# Reading an antibody interface on DsrE, side chain by side chain

The starting design is an antibody Fv that sits across helices and adjoining loops of the putative sulfurtransferase DsrE. Nothing here comes from a binding experiment: every structure and every outcome is a prediction.

Target sequence: MRYALLVQGAPYSSQASHSALRFAAALLARGHHLACVFFYHDGVYNAARLAAPPQDEPHLLDAWRRLSEEHGTQLQVCIAAALRRGLLDEREASRHGKSGHSVEPPFELTGLGQLIDLGLGVDRLVTFAP

Starting design: VH: QVQLVQSGAEVKKPGASVKVSCKASGYTLTNPVLHWVRQAPGQGLEWMGYINAKNDIKKYNEKFKGKATMTSDTSASTAYMELSSLRSDDTAVYYCARSLSLLNPAFAYWGQGTTVTVSS VL: DIVMTQSPSTLSASVGDRVTITCKASQSISTSLAWYQQKPGKAPKLLISDASTLQSGVPSRFSGSGSGTEFTLTISSLQPDDFATYFCQQYYTSSTTFGQGTKLEIK

The two are predicted to dock like this:
Amino acid sequence: MRYALLVQGAPYSSQASHSALRFAAALLARGHHLACVFFYHDGVYNAARLAAPPQDEPHLLDAWRRLSEEHGTQLQVCIAAALRRGLLDEREASRHGKSGHSVEPPFELTGLGQLIDLGLGVDRLVTFAP
Amino acid sequence: QVQLVQSGAEVKKPGASVKVSCKASGYTLTNPVLHWVRQAPGQGLEWMGYINAKNDIKKYNEKFKGKATMTSDTSASTAYMELSSLRSDDTAVYYCARSLSLLNPAFAYWGQGTTVTVSS
Amino acid sequence: DIVMTQSPSTLSASVGDRVTITCKASQSISTSLAWYQQKPGKAPKLLISDASTLQSGVPSRFSGSGSGTEFTLTISSLQPDDFATYFCQQYYTSSTTFGQGTKLEIK
């Protein structure tokens, strides 16, 4: 069965991101396919590579990255939500004259239309809200 | 109980190739990713790469690109690593290993090791 | 690559001693660290994951601590079965690396 996840809550401020990550691991362990994880609203903070959580806490970004690298899951970040929050990739940082960037592969900034198209290509869409 | 059973020891001449197998048995439902680790005589552990048996996604340690080729046969629950153009410094024990879970990548399950000896 | 440096390289101790082995990372790895025990001719055995989480079936005299760049494996009261080589491993990046090992010998 093909899944997509929609993550709307920030890591470190609600359980949404942790619950989404645990659900992703469980569905992969059961042999399902996780095509995409969409980060929307405050969920875009999962892609913030410059975040510095306490050293004795798990880094959710690293877990998402490992999931994408090992299982091929696409990590899609709503571009409008990300840019509003100062989360730019290298291309958008250059376009907006910024000296640094927060978002790197395998996280990709995407438009809403592309997110909708990807979501329509799966059997299940599961939402994790704050 | 997860078990990883590897093929037996190999003795090869320089320039030959060798194919080491790693067969999974028991409940391995939680993680299709298999790692390969080598240990030269009297040396430490060195990660060689991983293969995801479900989708054939691979990552090699840069040091072993061109030397090692990882493949898998999902119907046989078996992964393979081929070492080409063998040299004496390829003499080592080769392990397959699997992580505890997707969220805990520590290597909880190890094969017994396959000794590859390359001598002229 | 993240370099993992263990100290000491060799440690001699007696049964009953408290033993400490240190692993230092070349950059912060948070708590993404495992400890392994390896006896001659055998595969490594996972002792501790996530810097401090003891694996099932591992005696409680083993403990791990640390985060960031410095990590410690402690054996509170050394037993004869504990003489082995110990390795740390970082899995903070997908290019995982091991420490060079610490050989624990009986005095």

Binder residues carry HC or LC for heavy or light chain, and all other residues belong to the target. Numbering is sequential along each chain and follows no antibody scheme.

In CDR-H3, HC L102 and HC L103 lie on a largely nonpolar helical patch that includes target L21, A25 and L28. CDR-H1 and CDR-H2 gather around target E70 and H71. On the light chain, CDR-L1 meets the target loop around Q55, while CDR-L3 faces the charged residues D62, R65, R66 and E69.

Each variant is compared with its parent, the best design up to that point.

## The helical face and the loops around it

What happens with HC L29→V and HC L102→K?

Prediction: The variant comes out far behind, and the parent stays. HC L29 only grazes target A29 in the parent, whereas HC L102 nestles among A25, L28, L67 and H71. The variant cannot be placed reliably on the target. Burying a charge among those side chains is a plausible cause, though the substitutions are not tested separately.

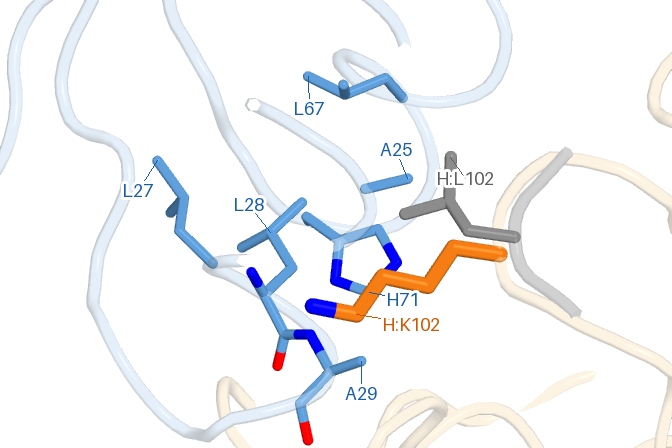
HC L102→K is laid onto the parent's pose near target A25, L28, L67 and H71, with the old side chain gray, the new one orange and target residues blue. In every panel, a dashed line is a polar contact in that particular model; the text counts only contacts that most of the models share.

What does LC Y91→H do?

Prediction: Predicted binding is about the same, so the tyrosine is kept. Both residues hydrogen-bond to target R66 through their backbone, which may explain why the ring can change. Elsewhere, HC Y50 and HC L102 gain hydrogen bonds, while HC L102 loses some packing and LC S30 loses its bond to target Q55.

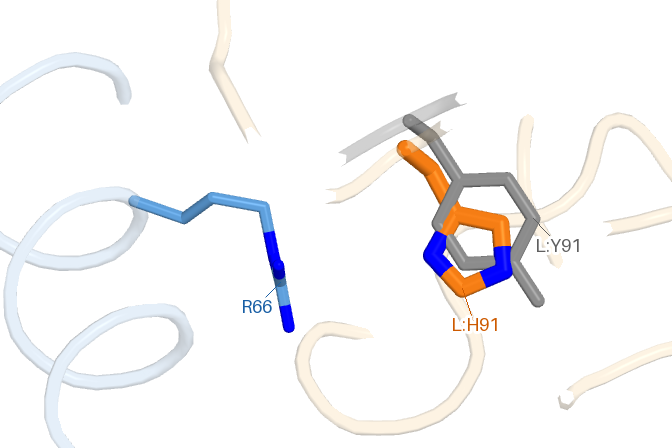
LC Y91→H is shown beside target R66.

How do HC Y50→D, HC L102→K and LC T31→I fare together?

Prediction: They are predicted to destabilize the complex greatly and are dropped. In the parent, HC Y50 rests on target E70 and LC T31 on D56; the variant has no dependable pose. Lysine at HC 102 is again a suspect, but an aspartate beside the acidic E70 could also be repelled.

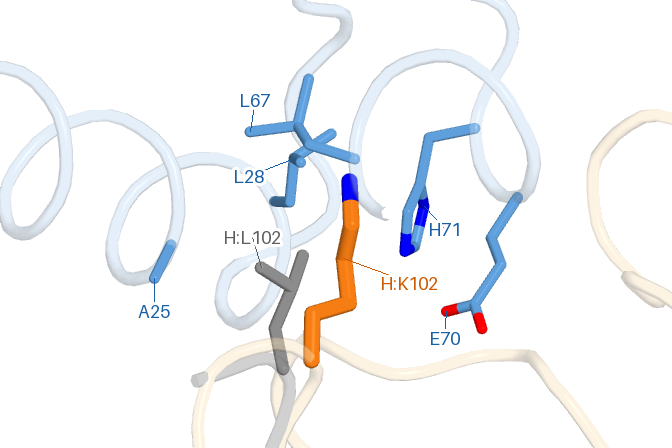
HC L102→K is overlaid on the parent's pose among target A25, L28, L67, E70 and H71.

Does HC P32→L make a difference?

Prediction: The variant comes out level with the parent and is not adopted. Proline sits against target H71, which leucine hardly reaches. Meanwhile, HC N31 gains packing and a hydrogen bond at target A29, and HC K54 bonds to the backbone of H32, so gains and losses may cancel.

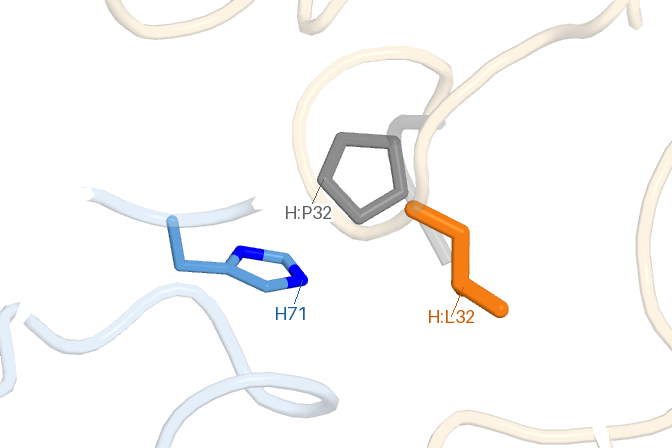
HC P32→L appears next to target H71.

What about HC P105→I in CDR-H3?

Prediction: Predicted binding is weaker, and the proline remains. Either side chain lies against target R66, so the contacts do not explain the result. Proline restricts the backbone and may help hold this loop in a suitable shape.

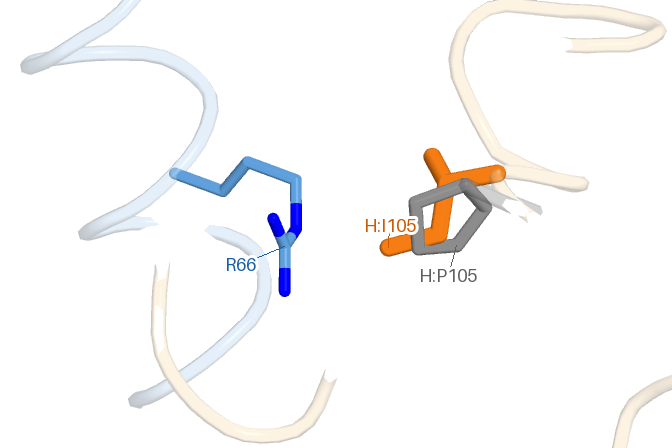
HC P105→I is drawn with target R66.

## The Q55 loop and the helix end at H71

What follows from HC L29→Y, LC S30→Y and LC Y92→N?

Prediction: This variant comes out ahead and becomes the parent. LC S30 hydrogen-bonds to the backbone of target Q55 and E57; the tyrosine instead spreads over P53, Q55 and H59, where proline and histidine offer good surfaces for a ring. LC S28 gains a hydrogen bond to Q55 as LC S67 loses touch with it.

LC N92 only brushes target D62 and R65, where the tyrosine had packing and a backbone hydrogen bond, and HC Y29 makes no lasting contact. All three substitutions go forward, and none can be credited alone.

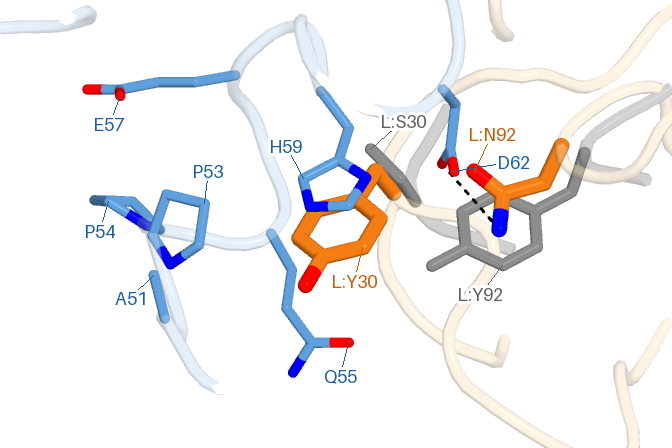
LC S30→Y and LC Y92→N are shown with target P53, Q55, E57, H59 and D62.

How does the set HC V33→N, HC K54→L and LC S28→Q compare?

Prediction: Predicted binding is essentially unchanged, and the parent is retained. HC 33 trades packing on target E70 for a hydrogen bond, while HC 54 makes the opposite trade at G31. LC 28 bonds to Q55 either way. HC Y29 also reaches target R30, and HC L102 exchanges contacts with L28, A29 and H71 for contacts with R66.

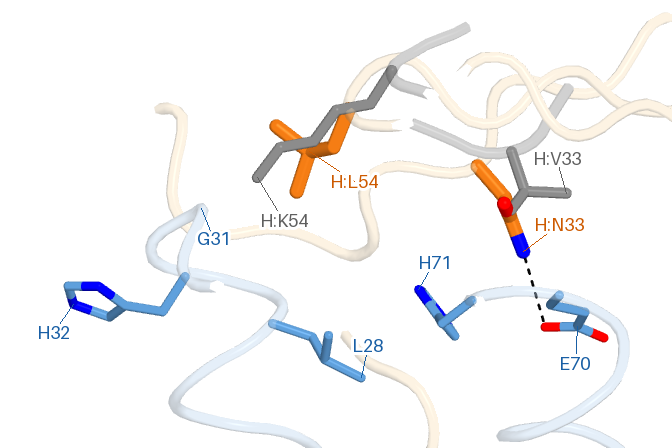
HC V33→N and HC K54→L appear near target G31, H32, E70 and H71.

What is the effect of HC I57→Y?

Prediction: Predicted binding is much weaker, so the isoleucine stays. Isoleucine leans on target H71, and tyrosine touches both H71 and G72. Those contacts do not account for the drop. The larger ring may fit poorly at the helix end, even though it reaches more of the target.

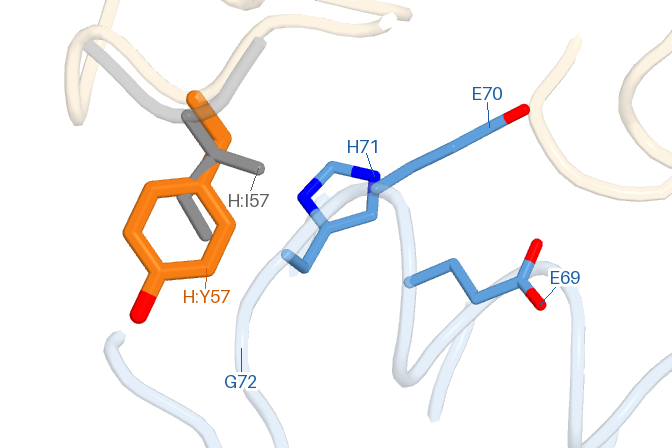
HC I57→Y is drawn beside target E69, E70, H71 and G72.

What does HC P32→Y do?

Prediction: It is predicted to stabilize the complex and is carried forward. The proline's contact with target H71 disappears, the tyrosine just skims A29, and HC N31 gains a hydrogen bond to the A29 backbone. Leucine at HC 32 produces that same bond without a predicted benefit, so neither the bond nor the removal of proline is a sufficient explanation. The contacts leave tyrosine's advantage unexplained.

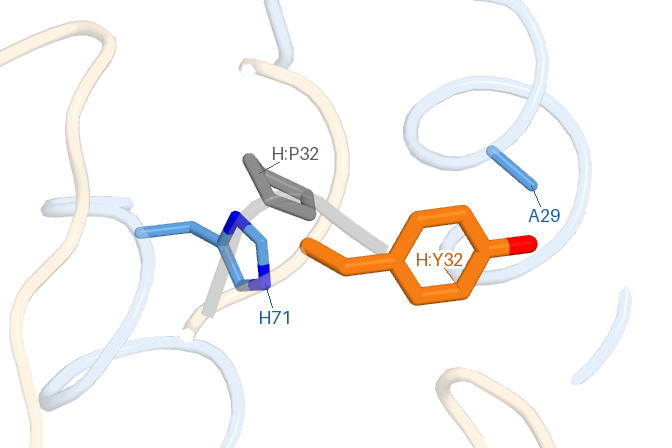
HC P32→Y is shown with target A29 and H71.

## The turn at G31 and the acidic pair E69 and E70

What happens with HC N31→F and LC Y91→D?

Prediction: The pair comes out behind and is set aside. Phenylalanine covers target A29, R30 and G31, but its side chain cannot make asparagine's hydrogen bond to the A29 backbone. LC D91 makes a backbone bond to R66, which this parent's tyrosine scarcely contacts, and HC Y50 gains a bond to the E69 backbone. The lost asparagine bond may matter, but so may replacing a ring with a charge at LC 91.

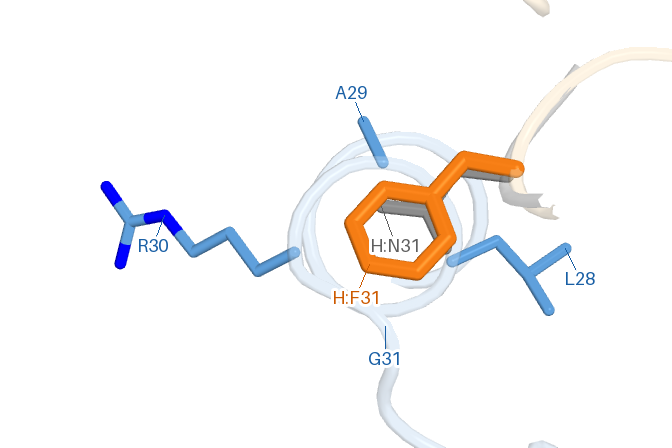
HC N31→F appears alongside target L28, A29, R30 and G31.

How does HC Y50→N fare?

Prediction: It is predicted to destabilize the complex, and the tyrosine is kept. The shorter asparagine hardly reaches target E70, and HC I57 loses its contact with H71. This suggests that the ring both covers the glutamate's side chain and supports the neighboring part of CDR-H2.

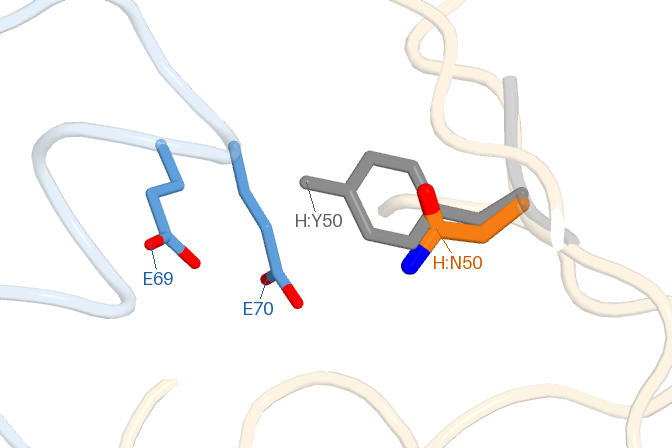
HC Y50→N is drawn next to target E69 and E70.

What about HC L103→Y with LC S94→W?

Prediction: Predicted binding is far weaker, and neither is kept. In the parent, HC L103 fits against target L21, R22 and A25, and LC S94 hydrogen-bonds to E69. No trustworthy pose emerges for the variant. Both substitutions add bulk, so crowding at either site is possible.

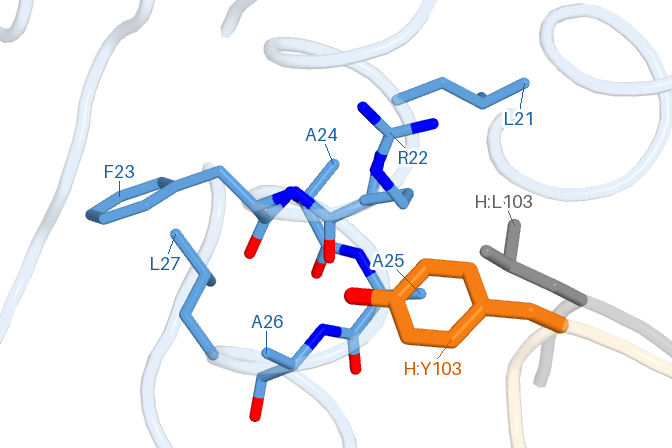
HC L103→Y is laid onto the parent's pose near target L21, R22 and A25.

What comes of HC N31→E and LC S94→Y?

Prediction: The variant falls far behind, leaving the parent in place. Glutamate at HC 31 touches target G31 and gives up the bond to the A29 backbone, as expected if that bond needs a side-chain donor. HC K54 loses its bond to G31 too. At LC 94, a glancing contact replaces the hydrogen bond to E69. Either site could be responsible.

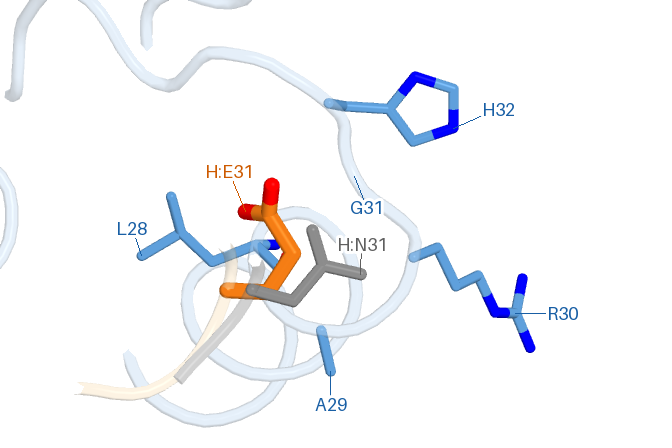
HC N31→E is shown with target A29, R30, G31 and H32.

## The nonpolar patch and the light-chain loops

How do HC V33→K, HC L102→M and LC Y30→L fare?

Prediction: Together they are predicted to destabilize the complex severely and are discarded. The parent's residues rest on target E70, the A25 patch and the P53 loop, respectively. The variant's placement is too uncertain to show new contacts or single out a cause. Putting a lysine near a glutamate evidently does not guarantee a predicted gain.

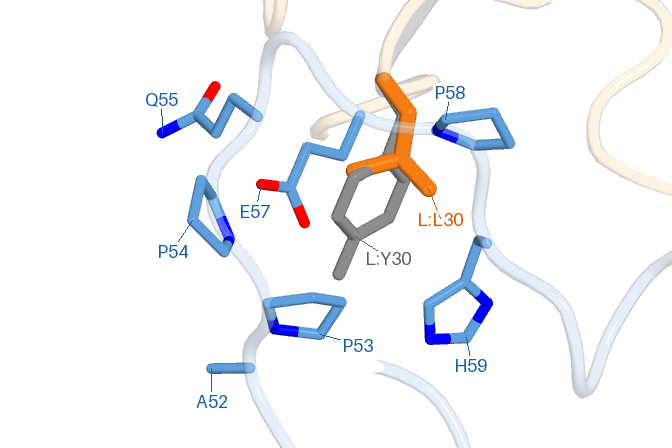
LC Y30→L is overlaid on the parent's pose beside target P53, P54, Q55 and H59.

What is the effect of LC I29→V and LC Y30→S?

Prediction: The variant comes out about even, and the parent stays. Neither residue at LC 29 keeps steady contact with the target. Serine at LC 30 gives up packing on P53, P54, Q55 and H59 and restores hydrogen bonds to the Q55 and E57 backbone. The loop seems to accept either arrangement, which cautions against crediting LC Y30 alone for the earlier gain.

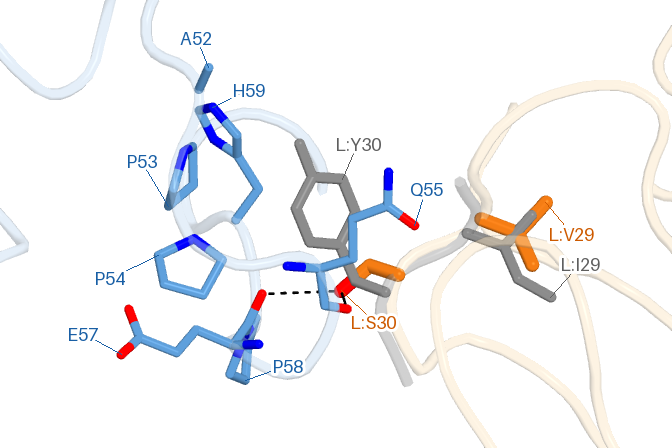
LC Y30→S and LC I29→V appear with target P53, P54, Q55, E57 and H59.

What happens with HC L102→I and LC N92→K?

Prediction: Predicted binding is stronger, and both substitutions are carried forward. Isoleucine stays on target A25, L28 and A29 but leaves H71. At LC 92, a backbone hydrogen bond to R65 gives way to a salt bridge with D62, and HC Y50 gains a bond to the E69 backbone. Pairing charges while keeping the nonpolar patch covered is a reasonable explanation, although neither substitution is isolated.

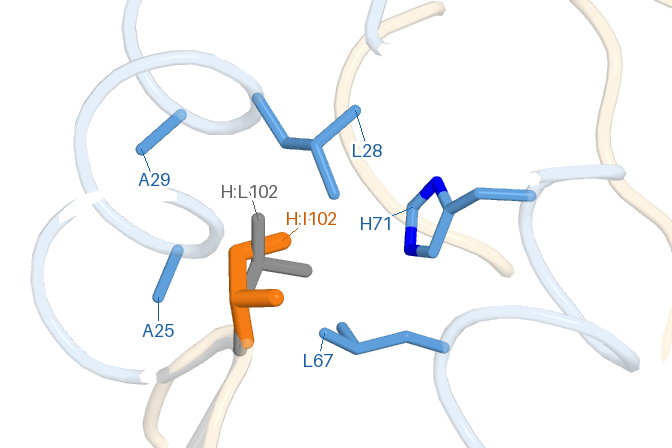
HC L102→I is drawn among target A25, L28, A29, L67 and H71.

## The whole interface

That variant is the best of the series, coming out far ahead of the start in the prediction, with a confidently modelled interface. Relative to the start, it carries HC L29→Y, HC P32→Y, HC L102→I, LC S30→Y and LC Y92→K.

Final design: VH: QVQLVQSGAEVKKPGASVKVSCKASGYTYTNYVLHWVRQAPGQGLEWMGYINAKNDIKKYNEKFKGKATMTSDTSASTAYMELSSLRSDDTAVYYCARSLSILNPAFAYWGQGTTVTVSS VL: DIVMTQSPSTLSASVGDRVTITCKASQSIYTSLAWYQQKPGKAPKLLISDASTLQSGVPSRFSGSGSGTEFTLTISSLQPDDFATYFCQQYKTSSTTFGQGTKLEIK

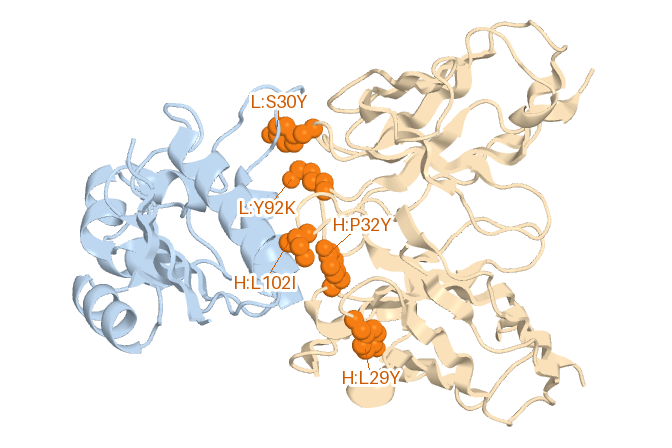
The final complex is shown with the target pale blue, the binder pale orange and the side chains that differ from the start as orange spheres.

On the target's nonpolar patch, the predictions favor branched aliphatic side chains: isoleucine or leucine at HC 102 and leucine at HC 103, with HC P105 beside target R66. Around E70 and H71, they favor tyrosine at HC 50 and isoleucine at HC 57. Tyrosine is also preferred at HC 32, despite little direct contact.

The polar preferences are less certain because they come from combined substitutions. The favored design has asparagine at HC 31 for the target A29 backbone, serine at LC 94 for E69 and lysine at LC 92 for D62. LC 30 appears to accept tyrosine or serine, and LC 91 tyrosine or histidine.

The predictions argue directly against tyrosine at HC 57, asparagine at HC 50 and isoleucine at HC 105. More tentatively, they favor keeping charge out of HC 102, keeping large rings out of HC 103 and LC 94, and preserving a side-chain hydrogen-bond donor at HC 31.